# Nanobody design against a Salinarimonas DUF6894 domain-containing protein

The target is a DUF6894 domain-containing protein from Salinarimonas.

Target sequence: MPVYYFHIRSERGVHPDTEGVRLADGEAVRREAIDRALVEMSEGAKHDEDRMRWMFDVRDDADRPVLSFPFADAIPAG

Starting nanobody, numbered sequentially along the chain: EVQLVESGGGLVQAGGSLRLSCAASGFTISGALMTWYRQAPGKEREWVAAIIGDGFTNYADSVKGRFTISRDNSKNTVYLQMNSLKPEDTAVYYCNVLRKISRYNYEKYWGQGTQVTVSS

The two are predicted to dock like this:
């Protein structure tokens, strides 16, 4: 399975993902982005930090852009 | 050691109901993303429902209005209430956890699954 890197972009800069995760395809990448964004926003709430404006910059192992995922998109409208 | 144990599956007629349980040990579910997936024979595993934080929930379109995910933090257990069951809901149902274990690292585990069979 290909390896993807979920770098976080925030107002403080970029938090690089140096470990990566093996995922089967782009649908799995999008699901992982949703799941991690929810975990990050939940962690932020515990530490009185609003992470709604953070995003994932997902790259493959050749550093090619794969997905740009704002954390707010993990929360359905309504 | 993290473990997830699903239970509550069985055989039920269409239109019926079942309640699945996922008992967690080795971590506290209140801080984790808990997810139900299902897999029918010969099909890819399908995301069904998830719960995190202060009770934020989300559902696949195919189960909205029929399934309800919930949790009991005192029992460290997640539930899936399945109503108005259809033959197409027949699958092995898996519980999954995703949680942050450090600043940069996540941990993911799967249960072994519980069979749900809906007859027409």
């Amino acid at each position: 399975m290909p390896v993807y890197y979920f770098h976080i972009r925030s107002e403080r800069g970029v938090h690089p993902d140096t470990e990566g995760v093996r995922l089967a395809d782009g649908e799995a990448v999008r699901r992982e982005a949703i799941d991690r964004a929810l975990v990050e926003m939940s962690e932020g709430a515990k530490h009185d930090e609003d992470r709604m404006r953070w995003m994932f910059d997902v790259r493959d192992d050749a550093d090619r852009p794969v997905l740009s995922f704002p954390f707010a998109d993990a929360i359905p409208a309504g | 050691e993290v473990q997830l144990v699903e239970s509550g599956g069985g055989l039920v007629q269409a239109g019926g109901s079942l309640r699945l349980s996922c008992a967690a040990s080795g971590f506290t579910i209140s801080g984790a993303l808990m997810t139900w997936y299902r897999q029918a024979p010969g099909k890819e595993r399908e995301w069904v429902a998830a719960i995190i934080g202060d009770g934020f929930t989300n559902y696949a379109d195919s189960v909205k209005g029929r399934f309800t995910i919930s949790r009991d933090n005192s029992k460290n257990t997640v539930y899936l209430q399945m109503n108005s069951l259809k033959p197409e809901d027949t699958a092995v149902y898996y519980c999954n956890v995703l949680r942050k274990i450090s600043r940069y690292n996540y941990e993911k585990y799967w249960g072994q699954g519980t069979q749900v069979t809906v007859s027409s």

All structures and binding effects here are computed predictions, not experimental measurements.

## CDR3 and the target loop around His15 and Glu19

Step 1 makes the change p.Asn105His in CDR3, and the variant ranks higher than the starting nanobody. Asn105 only grazes the target's Glu19, whereas histidine rests against it and forms a hydrogen bond. The imidazole ring probably offers the carboxylate a better-placed donor. Binder Asn58 loses contact with target Pro76, and binder Tyr106 with target Val39, but the variant still becomes the working design.

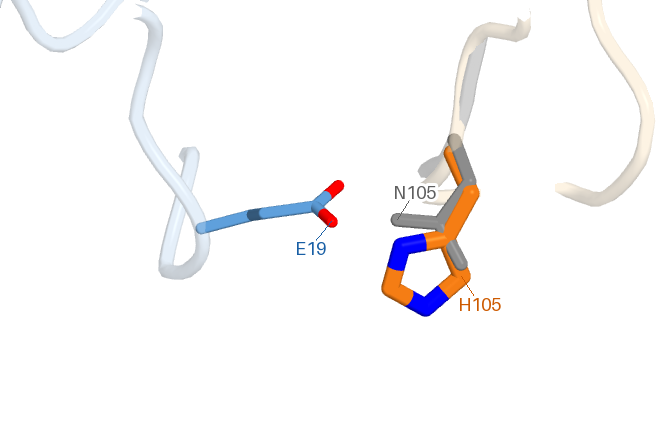
The p.Asn105His change beside target Glu19, with the old side chain gray, the new one orange and target residues blue. Dashes in these pictures mark polar contacts in a single prediction; the description keeps to bonds found in a majority of the models.

Step 2 pairs p.Leu33Ile/p.Tyr104Leu, in CDR1 and CDR3, and ranks lower than the working design. Ile33 adds the target's Leu38 and Val39 to the Asp35 contact that leucine makes. Leu104 keeps tyrosine's contact with target His15 and also meets Ile8, Pro16 and Asp17. Binder Asn58 regains target Pro76 and binder Lys100 forms a salt bridge with target Glu43, while binder Leu98 leaves target Asp35. These mostly richer contacts do not explain the drop, and neither change is kept.

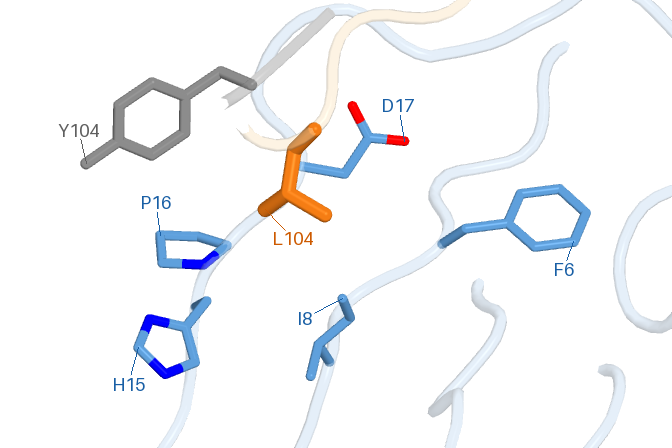
The p.Tyr104Leu change with target Phe6, Ile8, His15, Pro16 and Asp17.

## CDR1 and CDR3 along the target helix

Step 3, p.Leu33Tyr, leaves the nanobody far less likely to bind, by the model. Leu33 lies against Asp35 on the target helix, but with tyrosine there the complex has no reliable predicted arrangement. The larger, rigid ring may not fit between CDR1 and the helix. Leucine stays.

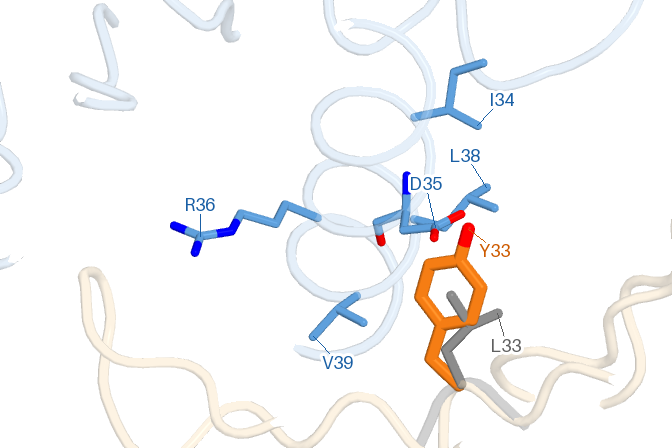
The p.Leu33Tyr variant laid onto the earlier pose, near target Ile34, Asp35, Arg36, Leu38 and Val39.

In step 4, p.Gly31Ala/p.Tyr106Gln ranks much lower and is discarded. Gly31 in CDR1 only brushes the target's Glu43 and Lys46, while Tyr106 in CDR3 leans on target Arg36 and hydrogen-bonds to Glu40. The variant cannot be placed on the target with confidence. Losing the aromatic ring is a plausible cause, although the added methyl group at position 31 may also matter.

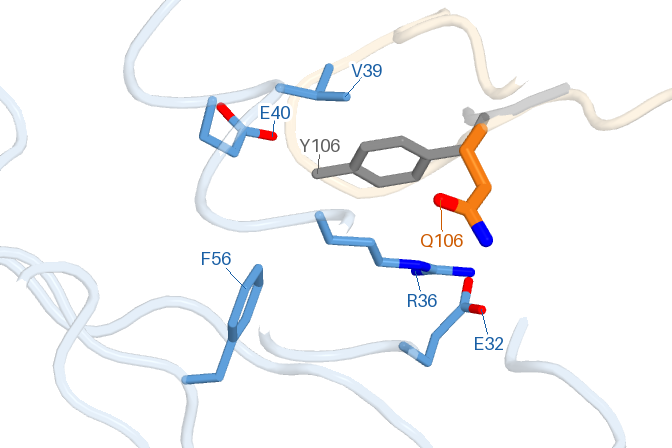
The p.Tyr106Gln change, with the variant laid onto the earlier pose near target Glu32, Arg36, Val39, Glu40 and Phe56.

With p.Leu33Gly, step 5 is predicted to bind far more weakly. Glycine removes the side chain that covers target Asp35, and no dependable binding mode emerges. Since tyrosine also fares badly, the position seems to need a medium-sized side chain that fills the space without crowding it. The working design is unchanged.

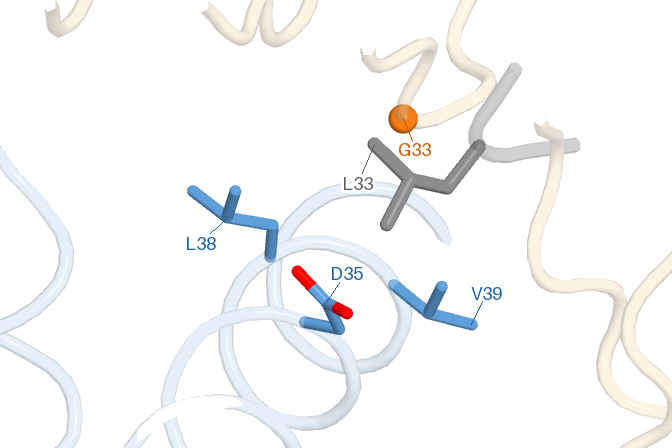
The p.Leu33Gly change with target Asp35, Leu38 and Val39.

Step 6 introduces p.Tyr106Trp, which ranks lower. The nanobody adopts a different pose: instead of meeting target Arg36 and Glu40, Trp106 hydrogen-bonds to target Asp50 and lies against Asp50, Met52 and Arg53. The indole is bulkier and carries its donor in a different place, so it may be unable to reproduce tyrosine's fit. The change is dropped.

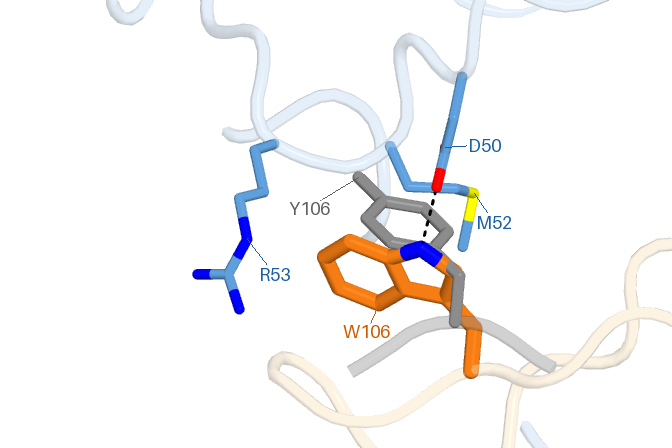
The p.Tyr106Trp change with target Asp50, Met52 and Arg53, the old binder laid onto the new pose.

By the model, p.Tyr106Val in step 7 makes binding much less likely, and it too is dropped. The variant has no trustworthy placement on the target. Valine is short and has no side-chain donor, so it presumably can neither cover target Arg36 as the ring does nor bond to Glu40.

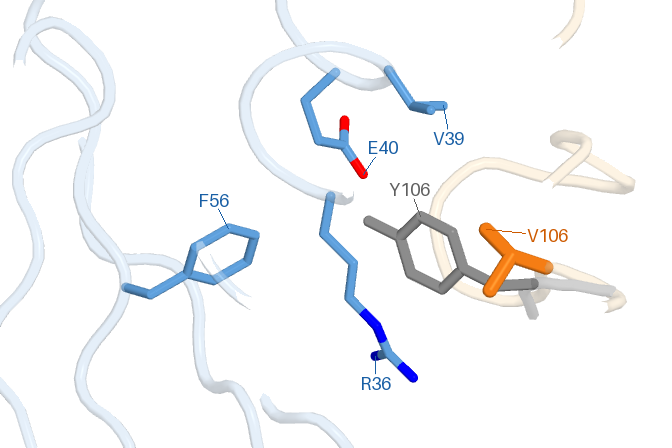
The p.Tyr106Val variant laid onto the earlier pose, near target Arg36, Val39, Glu40 and Phe56.

## The helix's acidic residues and the CDR2 edge

Step 8 combines p.Gly55Thr/p.Lys108Arg and ranks far higher. Position 55 in CDR2 has no persistent target contact as either glycine or threonine. In CDR3, Lys108 forms a salt bridge with target Glu32, and Arg108 extends that pairing to Asp35. A broad guanidinium group is well suited to spanning carboxylates a helical turn apart. That is the visible difference, but the changes are not tested separately, and Thr55 could contribute through loop shape. Both enter the working design.

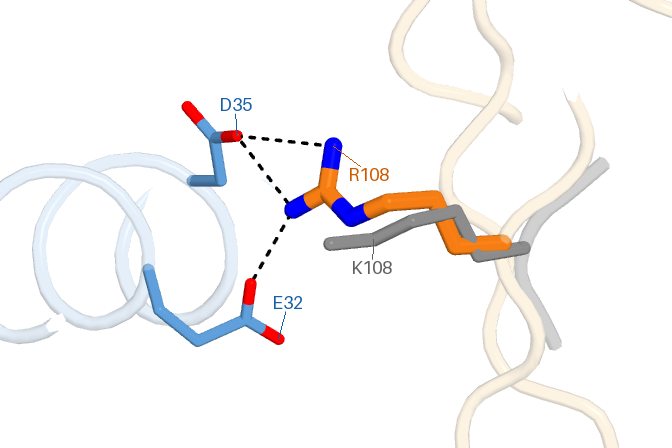
The p.Lys108Arg change with target Glu32 and Asp35.

The pair in step 9, p.Asn58Met/p.Tyr106Glu, is predicted to bind much more weakly and is not kept. Asn58 in CDR2, which touches target Pro76 again in the working design, gives way to a methionine against target Leu38. Glu106 forms a salt bridge with target Arg36 but sets a negative charge beside Glu40, tyrosine's hydrogen-bond partner. Binder Lys100 gains contact with target Val39, and binder Arg103 approaches the like-charged target Arg12. Repulsion and the missing ring may outweigh the new bridge, though methionine's share is unknown.

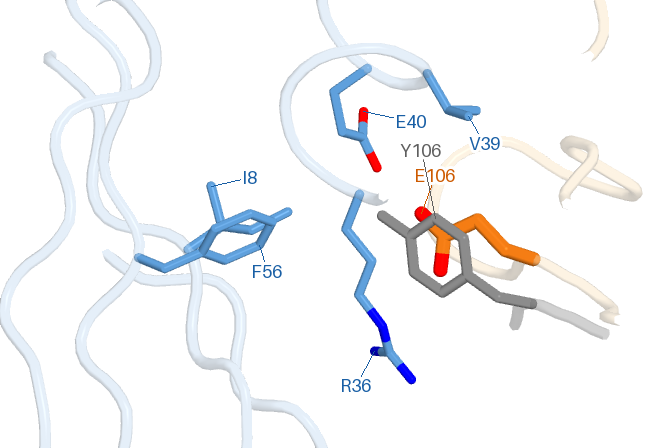
The p.Tyr106Glu change with target Ile8, Arg36, Val39, Glu40 and Phe56.

## CDR3 between the target loop and helix

Step 10, p.Tyr104Gly, is predicted to bind more tightly and becomes the working design. Tyr104 rests on target His15, whereas glycine merely skims Asp17 and Glu19 in the same target loop. The neighboring binder residue, Arg103, now takes up the contact with His15. Removing the side chain probably gives CDR3 the room or backbone freedom to settle this way.

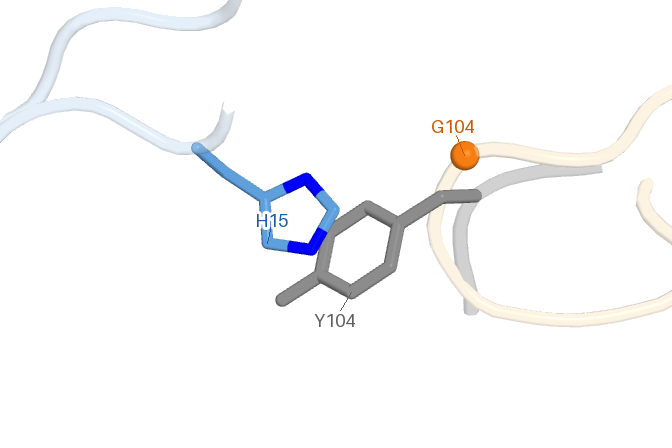
The p.Tyr104Gly change with target His15.

Step 11 tries p.Leu98Ile in CDR3, and the ranking falls. Leu98 reaches across target Asp35, Arg36 and Val39, but isoleucine retains only Asp35. Binder Leu33 picks up target Leu38 and binder Tyr106 sits more closely against target Glu40, apparently without compensating. Isoleucine branches nearer the backbone, which may keep it from covering the same stretch of helix. Leu98 is retained.

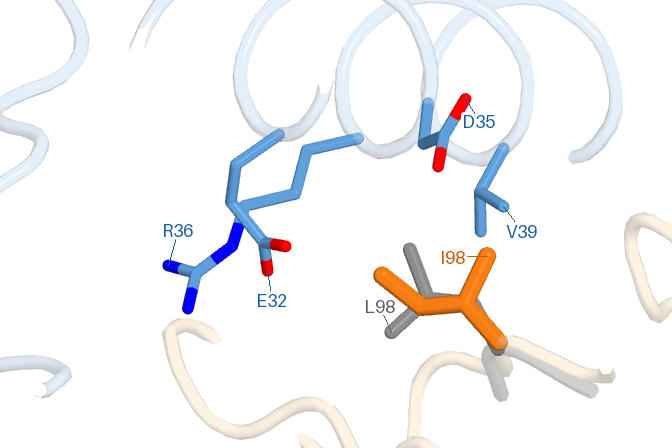
The p.Leu98Ile change with target Glu32, Asp35, Arg36 and Val39.

After p.Gly104Arg in step 12, the nanobody is less likely to bind, by the model. Where glycine lightly touches target Asp17 and Glu19, arginine hydrogen-bonds to the backbone of Pro16 and forms no salt bridge with either acid. Binder Arg103 loses target His15, suggesting that the new side chain disturbs the loop's fit. Glycine remains.

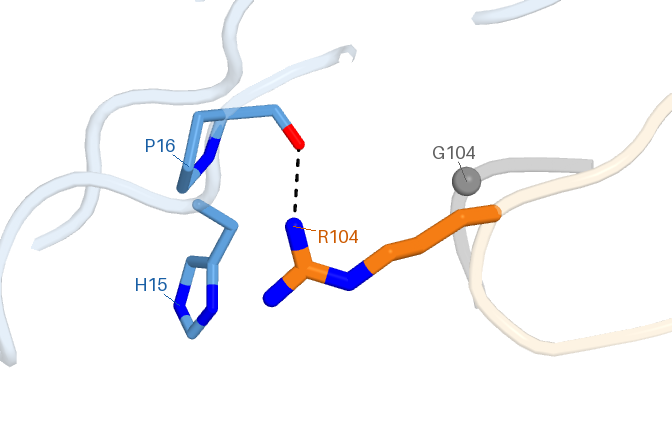
The p.Gly104Arg change with target His15 and Pro16.

Step 13 applies p.Tyr106Gly, which ranks far lower and is set aside. Without the ring on target Arg36 and the hydroxyl toward Glu40, the model cannot settle on a complex. Together with the tryptophan and valine results, this suggests that tyrosine's shape and donor help hold the nanobody in place.

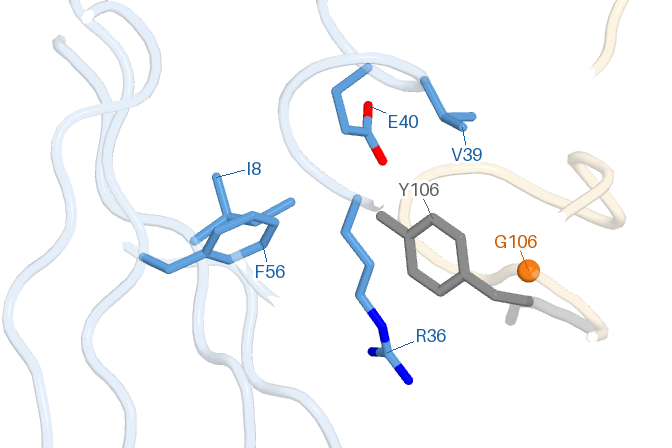
The p.Tyr106Gly variant laid onto the earlier pose, near target Ile8, Arg36, Val39, Glu40 and Phe56.

Much weaker binding is predicted for p.Leu98Ser in step 14, so leucine stays. Its coverage of target Asp35, Arg36 and Val39 shrinks to glancing contact with Asp35 and Val39. Binder Leu33 gains target Leu38, but binder Lys100 loses the contact and salt bridge it has with target Glu43 in the working design. Small, polar serine probably leaves this patch underfilled, a more severe version of the loss with isoleucine.

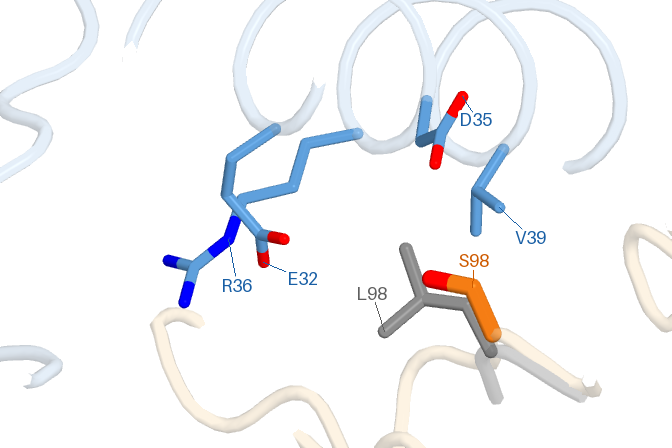
The p.Leu98Ser change with target Glu32, Asp35, Arg36 and Val39.

Step 15 joins p.Gly104Gln/p.Tyr106His and ranks much lower. The pose shifts, taking position 104 from target Asp17 and Glu19 to a backbone hydrogen bond with Arg53. His106 gives up target Arg36 and Glu40 to bond with Asp50 and rest on Asp50, Met52 and Arg53, as Trp106 does. That resemblance hints that another ring cannot stand in for tyrosine, but Gln104 may contribute too. Neither is carried forward.

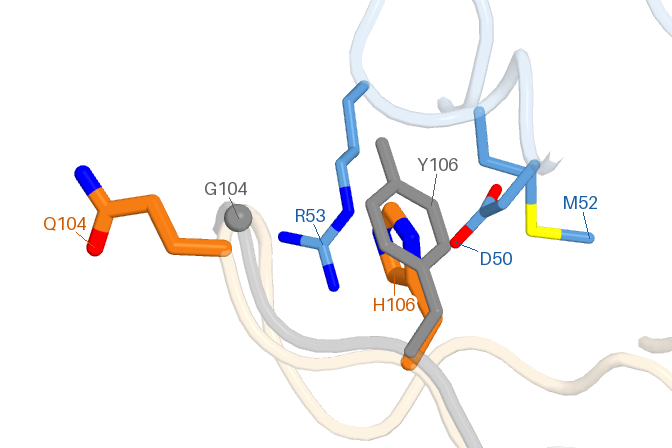
The p.Gly104Gln/p.Tyr106His changes with target Asp50, Met52 and Arg53, the old binder laid onto the new pose.

For step 16, p.Gly104Lys, the model makes binding less likely, and glycine is kept. Glycine's faint contacts with target Asp17 and Glu19 become equally faint ones with Pro16 and Glu19, and binder Arg103 again leaves target His15. Tyrosine, arginine and lysine all trail glycine here, so room for the loop appears to matter more than a complementary charge.

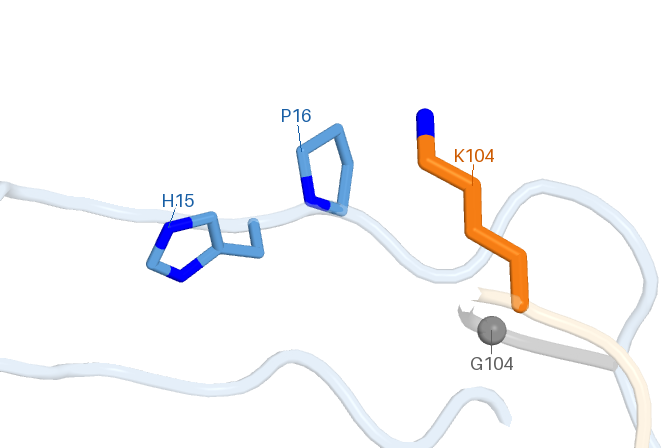
The p.Gly104Lys change with target His15 and Pro16.

In step 17, p.Lys100Asn/p.His105Phe is predicted to bind far more weakly and is discarded. Asn100 touches target Val39, Glu40 and Glu43 and avoids lysine's closeness to the positive target Arg51, but it loses the salt bridges to both glutamates. Phe105 cannot supply histidine's hydrogen bond to target Glu19 and only grazes His15. Binder Arg103 gains target Trp54, binder Tyr106 gains target Val39, and the backbone of binder Gly104 bonds to target Glu40. These additions seem not to replace the lost pairings with acidic residues, though the cost cannot be divided between the changes.

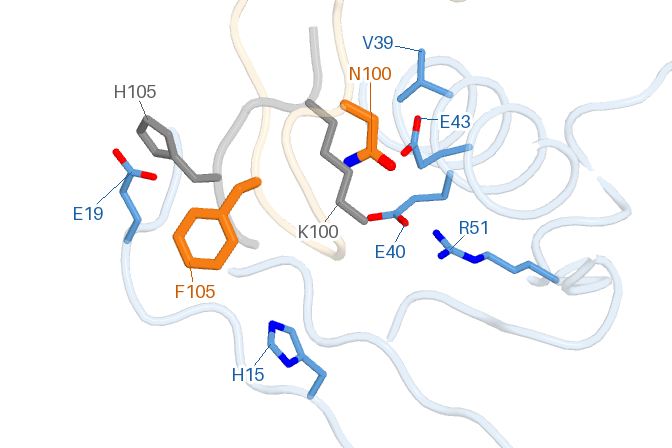
The p.Lys100Asn/p.His105Phe changes with target His15, Glu19, Val39, Glu40, Glu43 and Arg51.

## CDR1 and CDR2 around target Leu38

Step 18 makes p.Leu33Gln/p.Ile52Trp, which ranks far lower and is not adopted. Gln33 keeps leucine's contact with target Asp35, adds a hydrogen bond to it and reaches Leu38. In CDR2, Ile52 covers target Leu38, Val39 and Ser42, whereas tryptophan meets Leu38 and Pro76. Binder Phe56 loses those same target residues, so the indole may be displacing it from a nonpolar patch. Glutamine's own effect is not isolated.

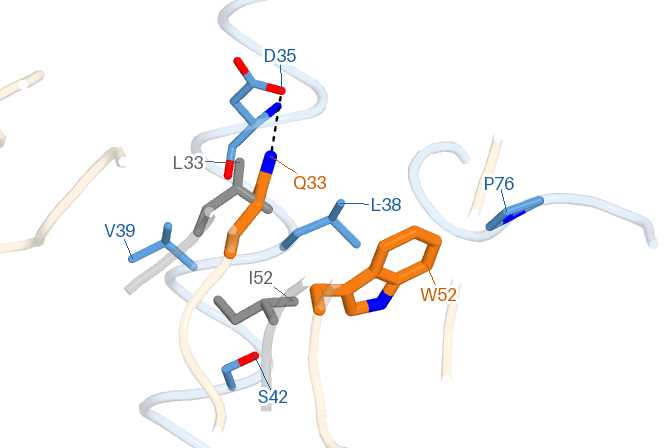
The p.Leu33Gln/p.Ile52Trp changes with target Asp35, Leu38, Val39, Ser42 and Pro76.

## The resulting design

The best design overall is the working design from step 10, carrying p.Gly55Thr/p.Tyr104Gly/p.Asn105His/p.Lys108Arg. It ranks far higher than the starting nanobody, and its interface is predicted with confidence.

Final sequence: EVQLVESGGGLVQAGGSLRLSCAASGFTISGALMTWYRQAPGKEREWVAAIIGDTFTNYADSVKGRFTISRDNSKNTVYLQMNSLKPEDTAVYYCNVLRKISRGHYERYWGQGTQVTVSS

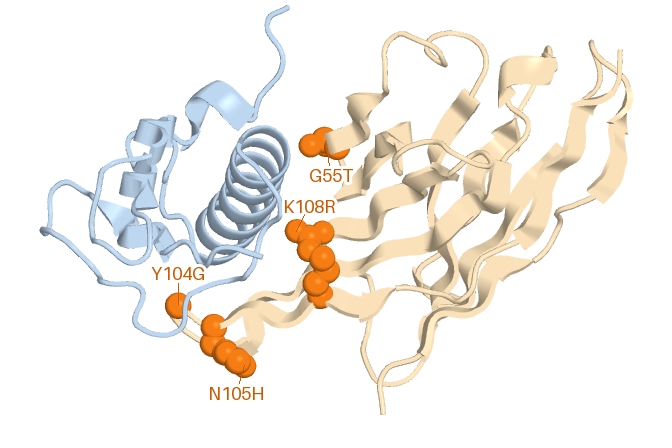
The whole final complex, with the target pale blue, the binder pale orange and side chains that differ from the start as orange spheres.

## What the target wants from a binder

The predictions favor positive charges and hydrogen-bond donors facing the target's acidic residues. Binder Arg108 spans target Glu32 and Asp35, binder Lys100 pairs with Glu40 and Glu43, and binder His105 bonds to Glu19. Of these, only His105 is supported by a change made alone. Binder position 106 favors tyrosine, with its ring on target Arg36 and its hydrogen bond to Glu40, and every variant that replaces it ranks lower.

Along the helix, the model prefers medium-sized aliphatic side chains: leucine at binder position 98 over target Asp35, Arg36 and Val39, and leucine at binder position 33 against Asp35. Binder Ile52 and Phe56 cover the patch around target Leu38, with Phe56 extending to Ile75 and Pro76. Binder Trp47 on target Arg31 and binder Asn58 on target Pro76 complete the interface, though none of these four binder residues is tested alone. At binder position 104, glycine is favored, probably because it lets Arg103 reach target His15.

The predictions argue against a large or absent side chain at binder position 33, a small polar or β-branched one at 98, and a bulky or long one at 104. With less certainty, they also disfavor tryptophan at binder position 52 and a negative charge beside target Glu40. Added contacts are a poor guide when they come at the expense of those that already hold the nanobody on the helix.